Target, precorrin methylase from Alphaproteobacteria: MTESPMTGDPGRHPLPSGLLKNPLRIAGFGFRRTASLASLRDALAAAGGGRELDALATITEKASSPALQALARELGLPIHGLARETLEHVSTPTRSHRVMAGYGTGSIAEAAALVAAGPGACLLAPRAVSSDGMAVAAIARNARRTSE

Starting binder, a minibinder: QEFHYKLTDKDGNPLLDVKATPKKTNGKSNFYFDVYPPKGQKFDPSIITKVAKFLQKFLKEQGLHAQMYIQPTDKRHYRAYFSSSKYKYNLSQ

Folding the sequences together gives this model.
């Protein structure tokens, strides 16, 4: 292709009018470094499935994990990598399990989904764990649209 | 060589300011997209997410197999990083 989306007039570029209308849905993940693509798929399915997602999210250190990249490629989605300090300030429904979150699961998935979905986001359900215990997923939705 | 874009809604209201910087490393073509809220506005993560998904789809339709990463670089902006495994493609072409 000889044309780039960044070529042409460097001034103003309107986005498609329907782009911002749908609610935002983000799947957040916590997982062991050795978690497989199958583990991530399983956790996502248990959390409510991959339909109508806008992005996957996790802590920055795990955003380039091969398994997460494979899932993102399979779903055609961008990946949010979120800083640990941003995630530590987020209230999650599993707050009574903060000790478990200190081991790098549970609350990371919920916090990443909520932060990536933005202010006013809510979780569709508590986090779900893959059957092999290697991955955790949670889906956040933000139905509030600030621009039409 | 960098490119600057102002992304707007259908009414011309500013949504994001974007700086695209082409890079070539070890024969691979990459772009960094540094994304900022418009001056005087707070950052809206939903806008960058929708734009990243749109760009990833658009690039795929142009034959570029790329994964978009959205990562903070500091507290004032995000960097979307485009990485392609195709050595023959360059977004600047």
């Amino acid at each position: 292709m000889t044309e780039s989306p960044m070529t042409g007039d460097p001034g103003r570029h309107p986005l498609p009018s329907g782009l911002l209308k749908n609610p935002l849905r983000i799947a957040g993940f916590g997982f062991r470094r050795t978690a497989s693509l199958a583990s991530l798929r399983d956790a996502l399915a248990a959390a409510g499935g991959g339909r109508e997602l806008d992005a996957l999210a996790t802590i920055t250190e795990k955003a380039s994990s091969p398994a997460l990249q494979a899932l993102a490629r399979e779903l055609g989605l961008p990946i949010h990598g979120l800083a640990r300090e941003t995630l530590e300030h987020v209230s999650t429904p599993t707050r009574s399990h903060r000790v478990m979150a200190g081991y790098g699961t549970g609350s990371i998935a919920e916090a990443a989904a909520l932060v990536a979905a933005g202010p006013g986001a809510c979780l569709l359900a508590p986090r779900a764990v893959s059957s092999d215990g290697m991955a955790v997923a949670a889906i956040a939705r933000n139905a509030r649209r600030t621009s039409e | 060589q960098e490119f600057h874009y102002k992304l707007t809604d259908k009414d011309g209201n500013p949504l994001l300011d974007v700086k695209a910087t082409p890079k070539k490393t070890n024969g691979k073509s990459n772009f960094y997209f540094d994304v900022y809220p418009p001056k005087g506005q707070k950052f809206d993560p939903s806008i960058i997410t929708k734009v990243a998904k749109f760009l990833q789809k658009f690039l795929k339709e142009q034959g570029l197999h790329a994964q978009m990463y959205i990562q903070p670089t500091d507290k004032r902006h995000y960097r979307a990083y485009f990485s392609s495994s195709k050595y023959k493609y360059n977004l600047s072409q």

All structures and changes in binding were predicted computationally, and none was confirmed by measurement.

## Step 1: position 5

The first replacement was tyrosine 5 to leucine, in the binder's first strand, where the tyrosine packed against target His13. Under this replacement, the interface was predicted to become weaker, and the parent sequence was kept. Leu5 still touched His13, while binder Lys10 lost target Ser17 and binder Thr49 lost target Asp54. An aromatic ring may suit the histidine better than leucine does, although the local contacts did not explain the result.

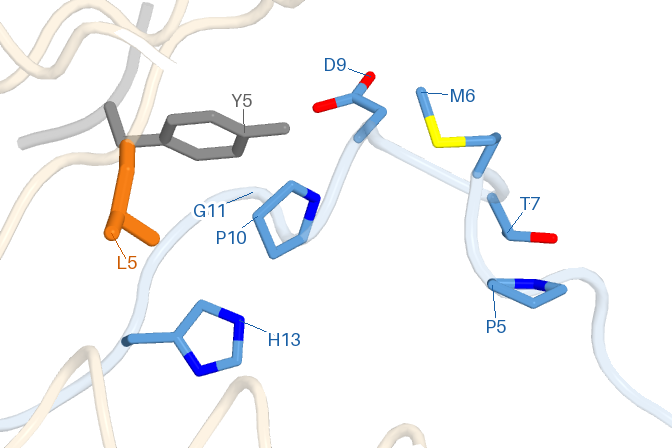
Tyrosine 5 to leucine near target Pro10, Gly11 and His13, with the old side chain gray, the new one orange and target residues blue. The close-ups each come from a single predicted structure, whose polar contacts are dashed; the text follows the consensus of the predictions, so the two can differ.

## Step 2: positions 9, 50, 54 and 58

This step combined aspartate 9 to glutamate, lysine 50 to aspartate, phenylalanine 54 to isoleucine and phenylalanine 58 to leucine. Binder Asp9, in a loop, grazed target Pro14. On the binder's helix, Lys50 lay against target Leu19, Leu20 and Leu24, hydrogen-bonded to the Asn22 backbone and formed a salt bridge with Asp54. Binder Phe54 covered target Pro16 and Leu19, and Phe58 had no lasting contact.

The set was predicted to make a much looser binder than the parent sequence and was dropped. Binder Asp50 found a salt bridge with target Arg144 but placed a negative charge beside Asp54. Binder Ile54 lost Pro16, and binder Lys6 lost its backbone bonds to the target. Charge repulsion was a plausible cause, but no replacement was isolated.

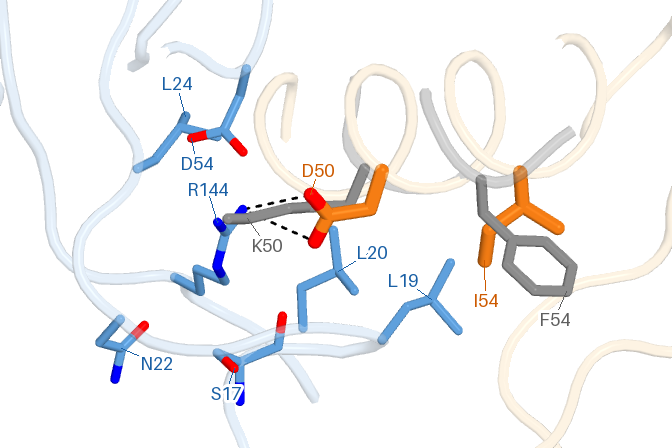
Lysine 50 to aspartate and phenylalanine 54 to isoleucine, with target Leu19, Leu20, Asp54 and Arg144.

## Step 3: position 8

Threonine 8 to asparagine altered a first-strand residue that packed on target Arg12 and made backbone hydrogen bonds with target His13 and Leu15. The computed effect on binding was strongly unfavorable, and the parent sequence stayed. The variant could not be placed reliably on the target. Threonine's branched side chain favors an extended backbone more than asparagine's does, so the replacement may have unsettled the strand pairing.

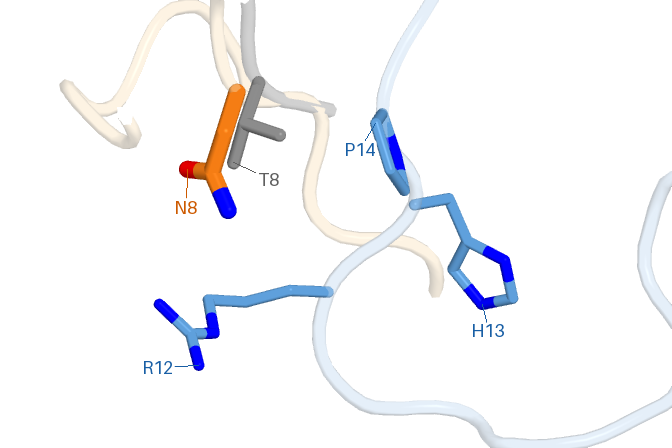
Threonine 8 to asparagine, overlaid on the parent's pose beside target Arg12, His13 and Pro14.

## Step 4: position 5

Tyrosine 5 to phenylalanine removed the hydroxyl from the binder ring resting on target His13. Predicted binding strength seemed lower than for the parent sequence, which was retained. Phe5 kept His13 and added target Gly11. Farther away, the binder's helix gained contacts with target His80, Val115 and Ala116 but lost hydrogen bonds to the Asn22 and Leu53 backbones. Nothing at position 5 itself accounted for the decline.

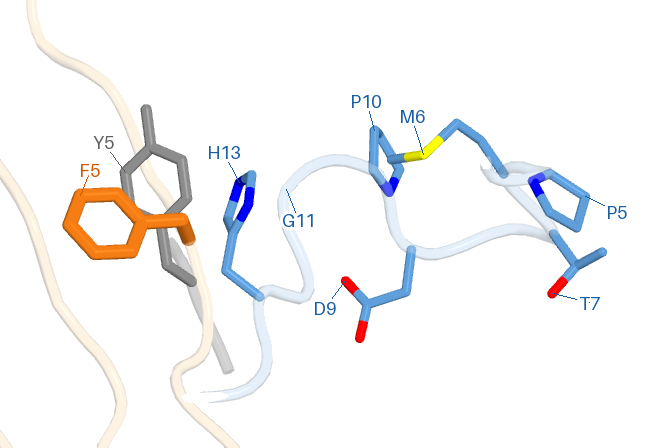
Tyrosine 5 to phenylalanine, with target Pro10, Gly11 and His13.

## Step 5: positions 7, 50, 58 and 68

The replacements were leucine 7 to valine, lysine 50 to glutamine, phenylalanine 58 to leucine and methionine 68 to glutamine. Binder Leu7 packed on target Leu15, Lys50 paired with target Asp54, and Phe58 had no steady partner. Binder Met68, in a loop, rested on target Pro78 and bonded to Ile79 through the backbone.

After these replacements, the binder was expected to bind far more loosely, and they were discarded. No dependable pose emerged. Losing the positive charge at 50 or hydrophobic surface at 7 and 68 could each have contributed.

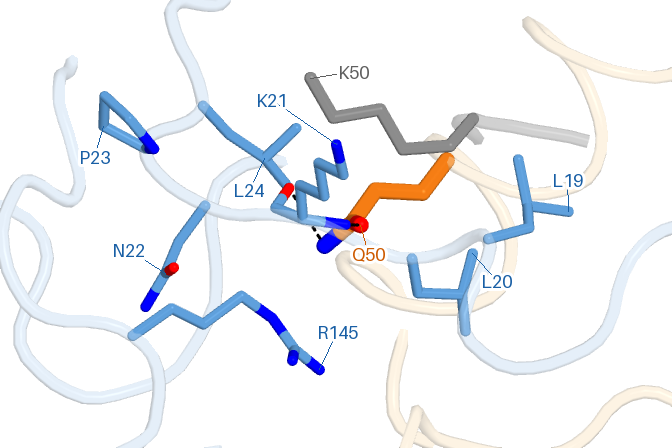
Lysine 50 to glutamine, with target Leu19, Leu20, Asn22 and Leu24.

## Step 6: positions 5, 6, 71 and 75

Tyrosine 5 to phenylalanine came with lysine 6 to phenylalanine, glutamine 71 to valine and lysine 75 to proline. Binder Tyr5 touched target His13, while Lys6 packed on target Arg12 and made backbone bonds with Gly11 and His13. Binder Gln71, in the fourth strand, brushed target Thr60, Ala63 and Gly81, and binder Lys75 formed a salt bridge with target Glu85.

Under this set, the modelled interface became much weaker, so the parent sequence stood. The binder's placement was uncertain. Proline could not preserve the salt bridge, but its share of the loss could not be separated.

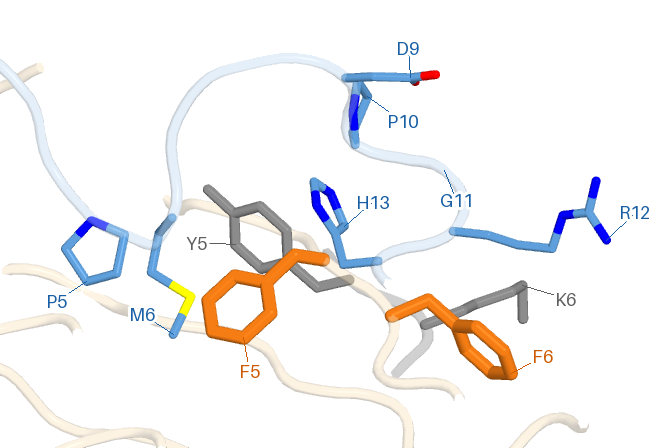
Lysine 6 to phenylalanine and tyrosine 5 to phenylalanine, overlaid on the parent's pose near target Gly11, Arg12 and His13.

## Step 7: position 62

Glutamine 62 to tryptophan changed a binder helix residue with no persistent target contact. It made the binder, by prediction, far looser than the parent sequence, and was not kept. Trp62 packed on target Pro5 and Met6, while binder Lys53 lost its hold on target Leu53 and Pro78, and binder Thr49 left Asp54. The helix also gained contacts around target Val115 and Ala116. The bulky ring may have shifted the helix, though similar shifts in step 4 accompanied a smaller loss.

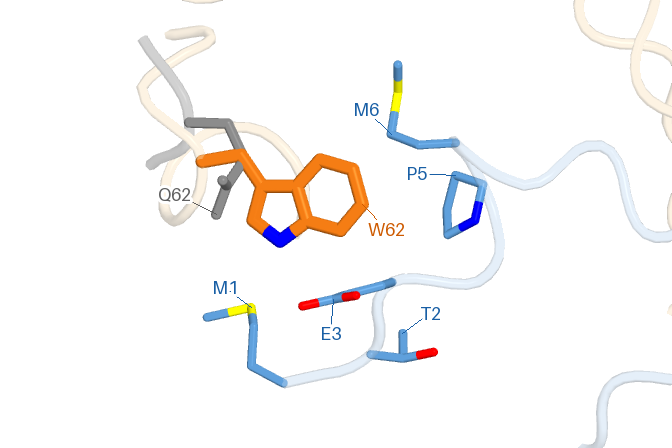
Glutamine 62 to tryptophan, with target Glu3, Pro5 and Met6.

## Step 8: positions 4, 50, 67 and 68

This step joined histidine 4 to proline, lysine 50 to arginine, glutamine 67 to asparagine and methionine 68 to glycine. Binder His4 grazed target Pro10, and Lys50 sat between the target's leucines and Asp54. Binder Gln67 hydrogen-bonded to the target Leu77 backbone and touched Ile79, while Met68 covered Pro78.

For predicted binding, the combination was highly unfavorable, and it was set aside. It gave no trustworthy pose. Arginine kept the charge at 50, but proline could have disrupted the first strand, and glycine left no side chain to cover Pro78.

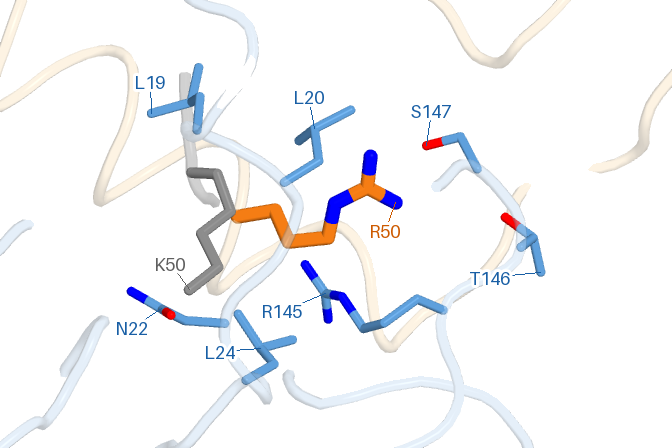
Lysine 50 to arginine, overlaid on the parent's pose beside target Leu19, Leu20, Asn22 and Leu24.

## Step 9: position 71

Glutamine 71 to histidine was tried alone, at a binder site that only skimmed target Thr60, Ala63 and Gly81. Computed binding strength appeared far below that of the parent sequence, which continued unchanged. No reliable complex was obtained, and such light contacts did not explain why. The position adjoined binder Ile70, whose backbone paired with the target, so a disturbance of that pairing was possible.

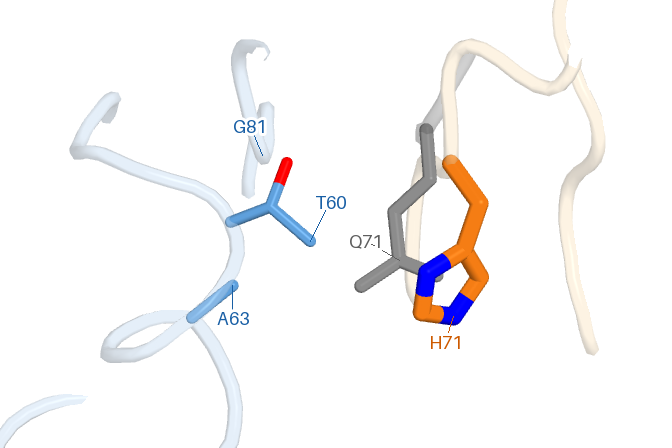
Glutamine 71 to histidine, overlaid on the parent's pose near target Thr60, Ala63 and Gly81.

## Step 10: positions 3, 7, 15 and 62

The replacements were phenylalanine 3 to isoleucine, leucine 7 to isoleucine, leucine 15 to valine and glutamine 62 to methionine. Binder Leu7 packed on target Leu15, and the binder's own Leu15, in its second strand, packed on target Leu20. The other two had no regular contact.

With these in place, the binder was predicted to bind much more loosely, and none was carried forward. Binder Ile7 and Val15 kept the same partners, Ile3 reached target Met6, and binder Gln67 lost target Ile79. These modest changes left the large drop unexplained.

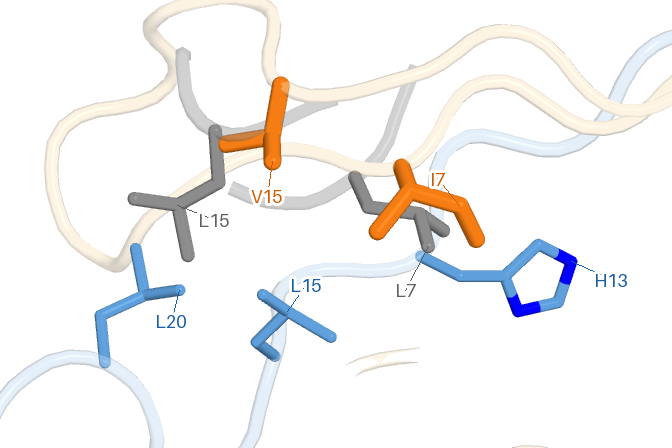
Leucine 7 to isoleucine and leucine 15 to valine, with target His13, Leu15 and Leu20.

## Step 11: positions 6, 68, 71 and 93

Lysine 6 to asparagine was combined with methionine 68 to tyrosine, glutamine 71 to leucine and glutamine 93 to tyrosine. Binder Lys6 and Met68 made backbone bonds with two separate target segments and packed on Arg12 and Pro78, respectively. Binder Gln71 touched the target lightly, and the terminal Gln93 had no steady contact.

Under these replacements, a far weaker interface was predicted, and the parent sequence remained. The variant had no well-defined pose. Both paired regions had been altered at once, so the cause stayed open.

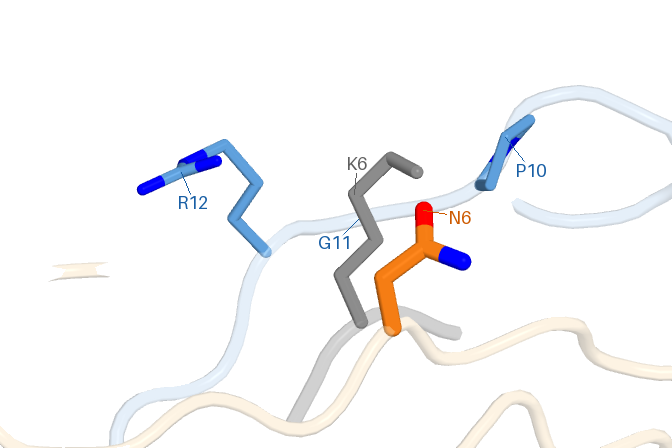
Lysine 6 to asparagine, with target Pro10, Gly11 and Arg12.

## Step 12: position 33

Phenylalanine 33 to threonine changed a residue in the binder's third strand that made no sustained contact with the target. The replacement was expected to yield a much looser binder and was rejected. The model could not position the variant with confidence. The ring may have supported the binder's own fold, which a small polar side chain would do poorly.

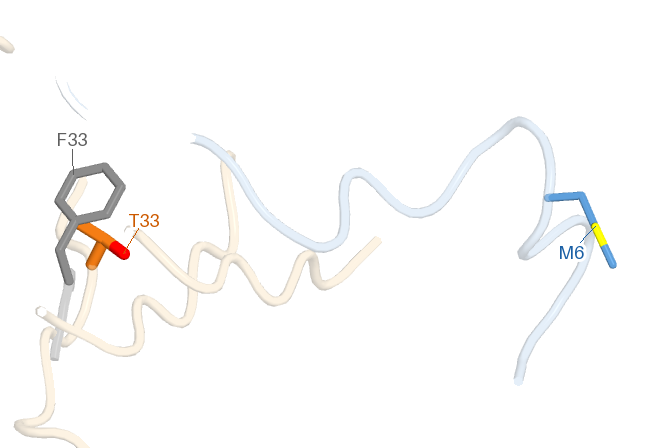
Phenylalanine 33 to threonine, with target Met6.

## Step 13: position 45

Proline 45 to asparagine altered a site early in the binder's helix, where proline only brushed target Val115 and Ala116. The predicted effect on binding was favorable, and the variant became the parent sequence. Asn45 hydrogen-bonded to the backbones of both residues and packed on target Gly118, while binder Phe54 gained target Leu15. The amide probably supplied a donor, which proline lacks, to exposed carbonyls at the end of a target helix.

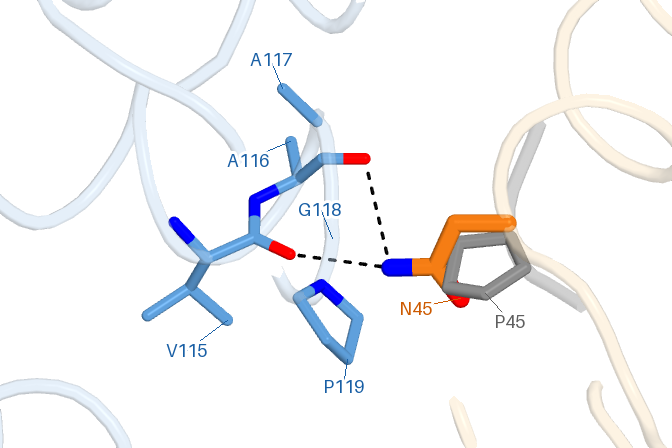
Proline 45 to asparagine, with target Val115, Ala116 and Gly118.

## Step 14: positions 5, 6, 60 and 70

This step combined tyrosine 5 to phenylalanine, lysine 6 to serine, lysine 60 to arginine and isoleucine 70 to leucine. In the new parent, binder Tyr5 hydrogen-bonded to target Ser4 and packed on Met6, Pro10 and His13. Binder Lys6 paired with target Gly11 and His13 and touched Arg12, while Lys60, on the helix, had no stable partner. Binder Ile70 packed on target Pro78 and His80 and made backbone bonds with Ile79 and Gly81.

Predicted binding strength seemed higher than for the parent sequence, and all four replacements were carried forward. Arg60 packed on target Arg73 and hydrogen-bonded to its backbone. Ser6 and Leu70 preserved the backbone bonds while giving up Arg12 and Pro78, respectively, and Phe5 lay on Gly11 and His13. Arginine's longer reach was a plausible source of the gain, but it was never tested alone. Phe5 had lowered predicted binding in step 4, so it may simply have been tolerated here.

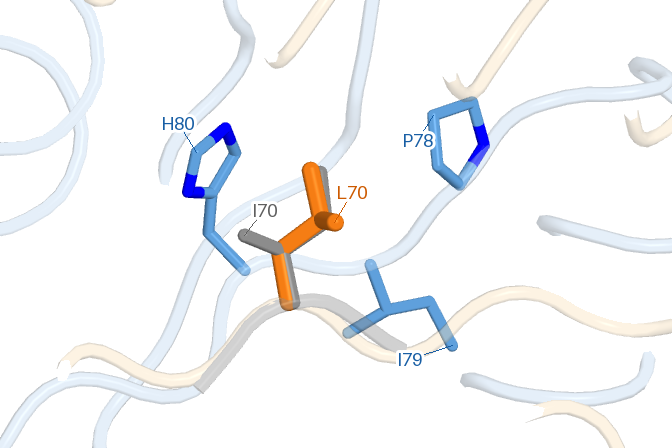
Isoleucine 70 to leucine, with target Pro78, Ile79 and His80.

## Step 15: position 53

Lysine 53 to arginine changed a binder helix residue that formed a salt bridge with target Asp54, hydrogen-bonded to the Leu53 backbone and packed on Leu77 and Pro78. After this replacement, the binder was predicted to bind far more loosely, and the lysine was kept. Arg53 made all the same contacts, so they offered no explanation. Its broader charged group may have fitted the site less well.

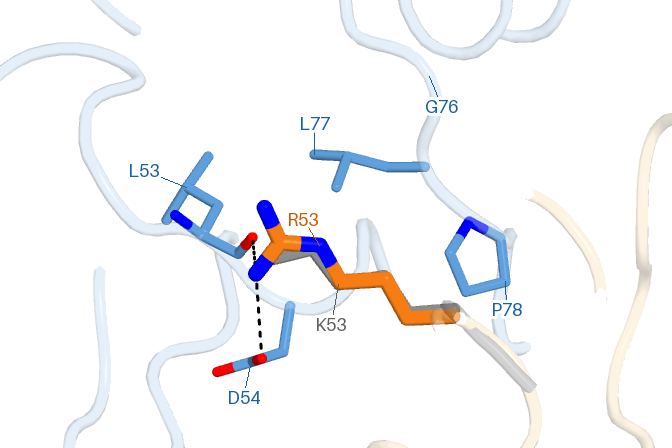
Lysine 53 to arginine, with target Leu53, Asp54, Leu77 and Pro78.

## Step 16: positions 4, 47, 56 and 67

The replacements were histidine 4 to leucine, isoleucine 47 to methionine, glutamine 56 to leucine and glutamine 67 to aspartate. Binder His4 skimmed target Pro10 and Gly11, Ile47 packed on target Leu20, and both binder glutamines hydrogen-bonded to the target Leu77 backbone.

Under this set, the computed interface became much weaker, and the parent sequence was retained. No convincing pose was found. Neither leucine nor charged aspartate can donate a side-chain hydrogen bond, which may have mattered at Leu77, though neither was isolated.

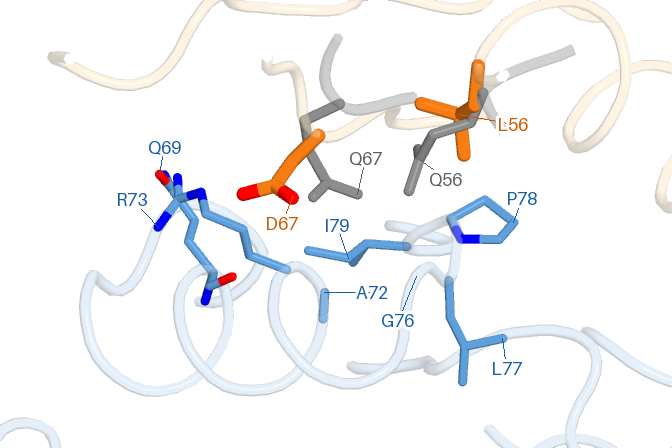
Glutamine 67 to aspartate and glutamine 56 to leucine, overlaid on the parent's pose near target Leu77, Pro78 and Ile79.

## The resulting design

The best design came from step 14 and carried Phe5, Ser6, Asn45, Arg60 and Leu70. Its interface was modelled with confidence, and its predicted binding was far better than the starting binder's.

Final sequence: QEFHFSLTDKDGNPLLDVKATPKKTNGKSNFYFDVYPPKGQKFDNSIITKVAKFLQKFLREQGLHAQMYLQPTDKRHYRAYFSSSKYKYNLSQ

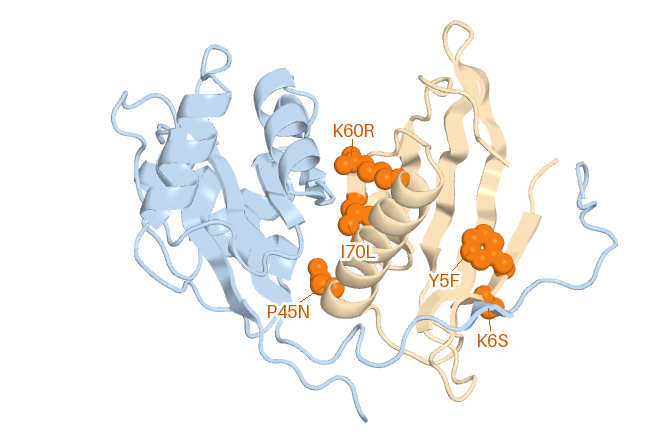
The final complex, with the target pale blue, the binder pale orange and side chains that differ from the start as orange spheres.

## What the target wants

The predictions favored a binder that paired its backbone with two target segments: binder positions 6 and 8 with Gly11, His13 and Leu15, and positions 68 and 70 with Ile79 and Gly81. Threonine suited position 8, and an aromatic ring at 5 faced target His13. Hydrophobic side chains at binder 7, 15, 47, 51 and 54 covered the target patch of Leu15, Pro16, Leu19 and Leu20, while binder Met68 covered Pro78.

Along the binder's helix, the favored pattern was lysines at 50 and 53 around target Asp54, with hydrogen-bond donors aimed at the target's backbone. Asparagine at 45, facing Ala116, was the only gain traced to a single replacement. Glutamines at 56 and 67 served target Leu77, and arginine at 60 reached Arg73.

The predictions argued against an acidic residue beside target Asp54, though only within a combined change. Single replacements argued against leucine at binder 5, asparagine at 8, threonine at 33, arginine at 53, tryptophan at 62 and histidine at 71. Neither chemical similarity nor a lack of target contacts made a replacement safe.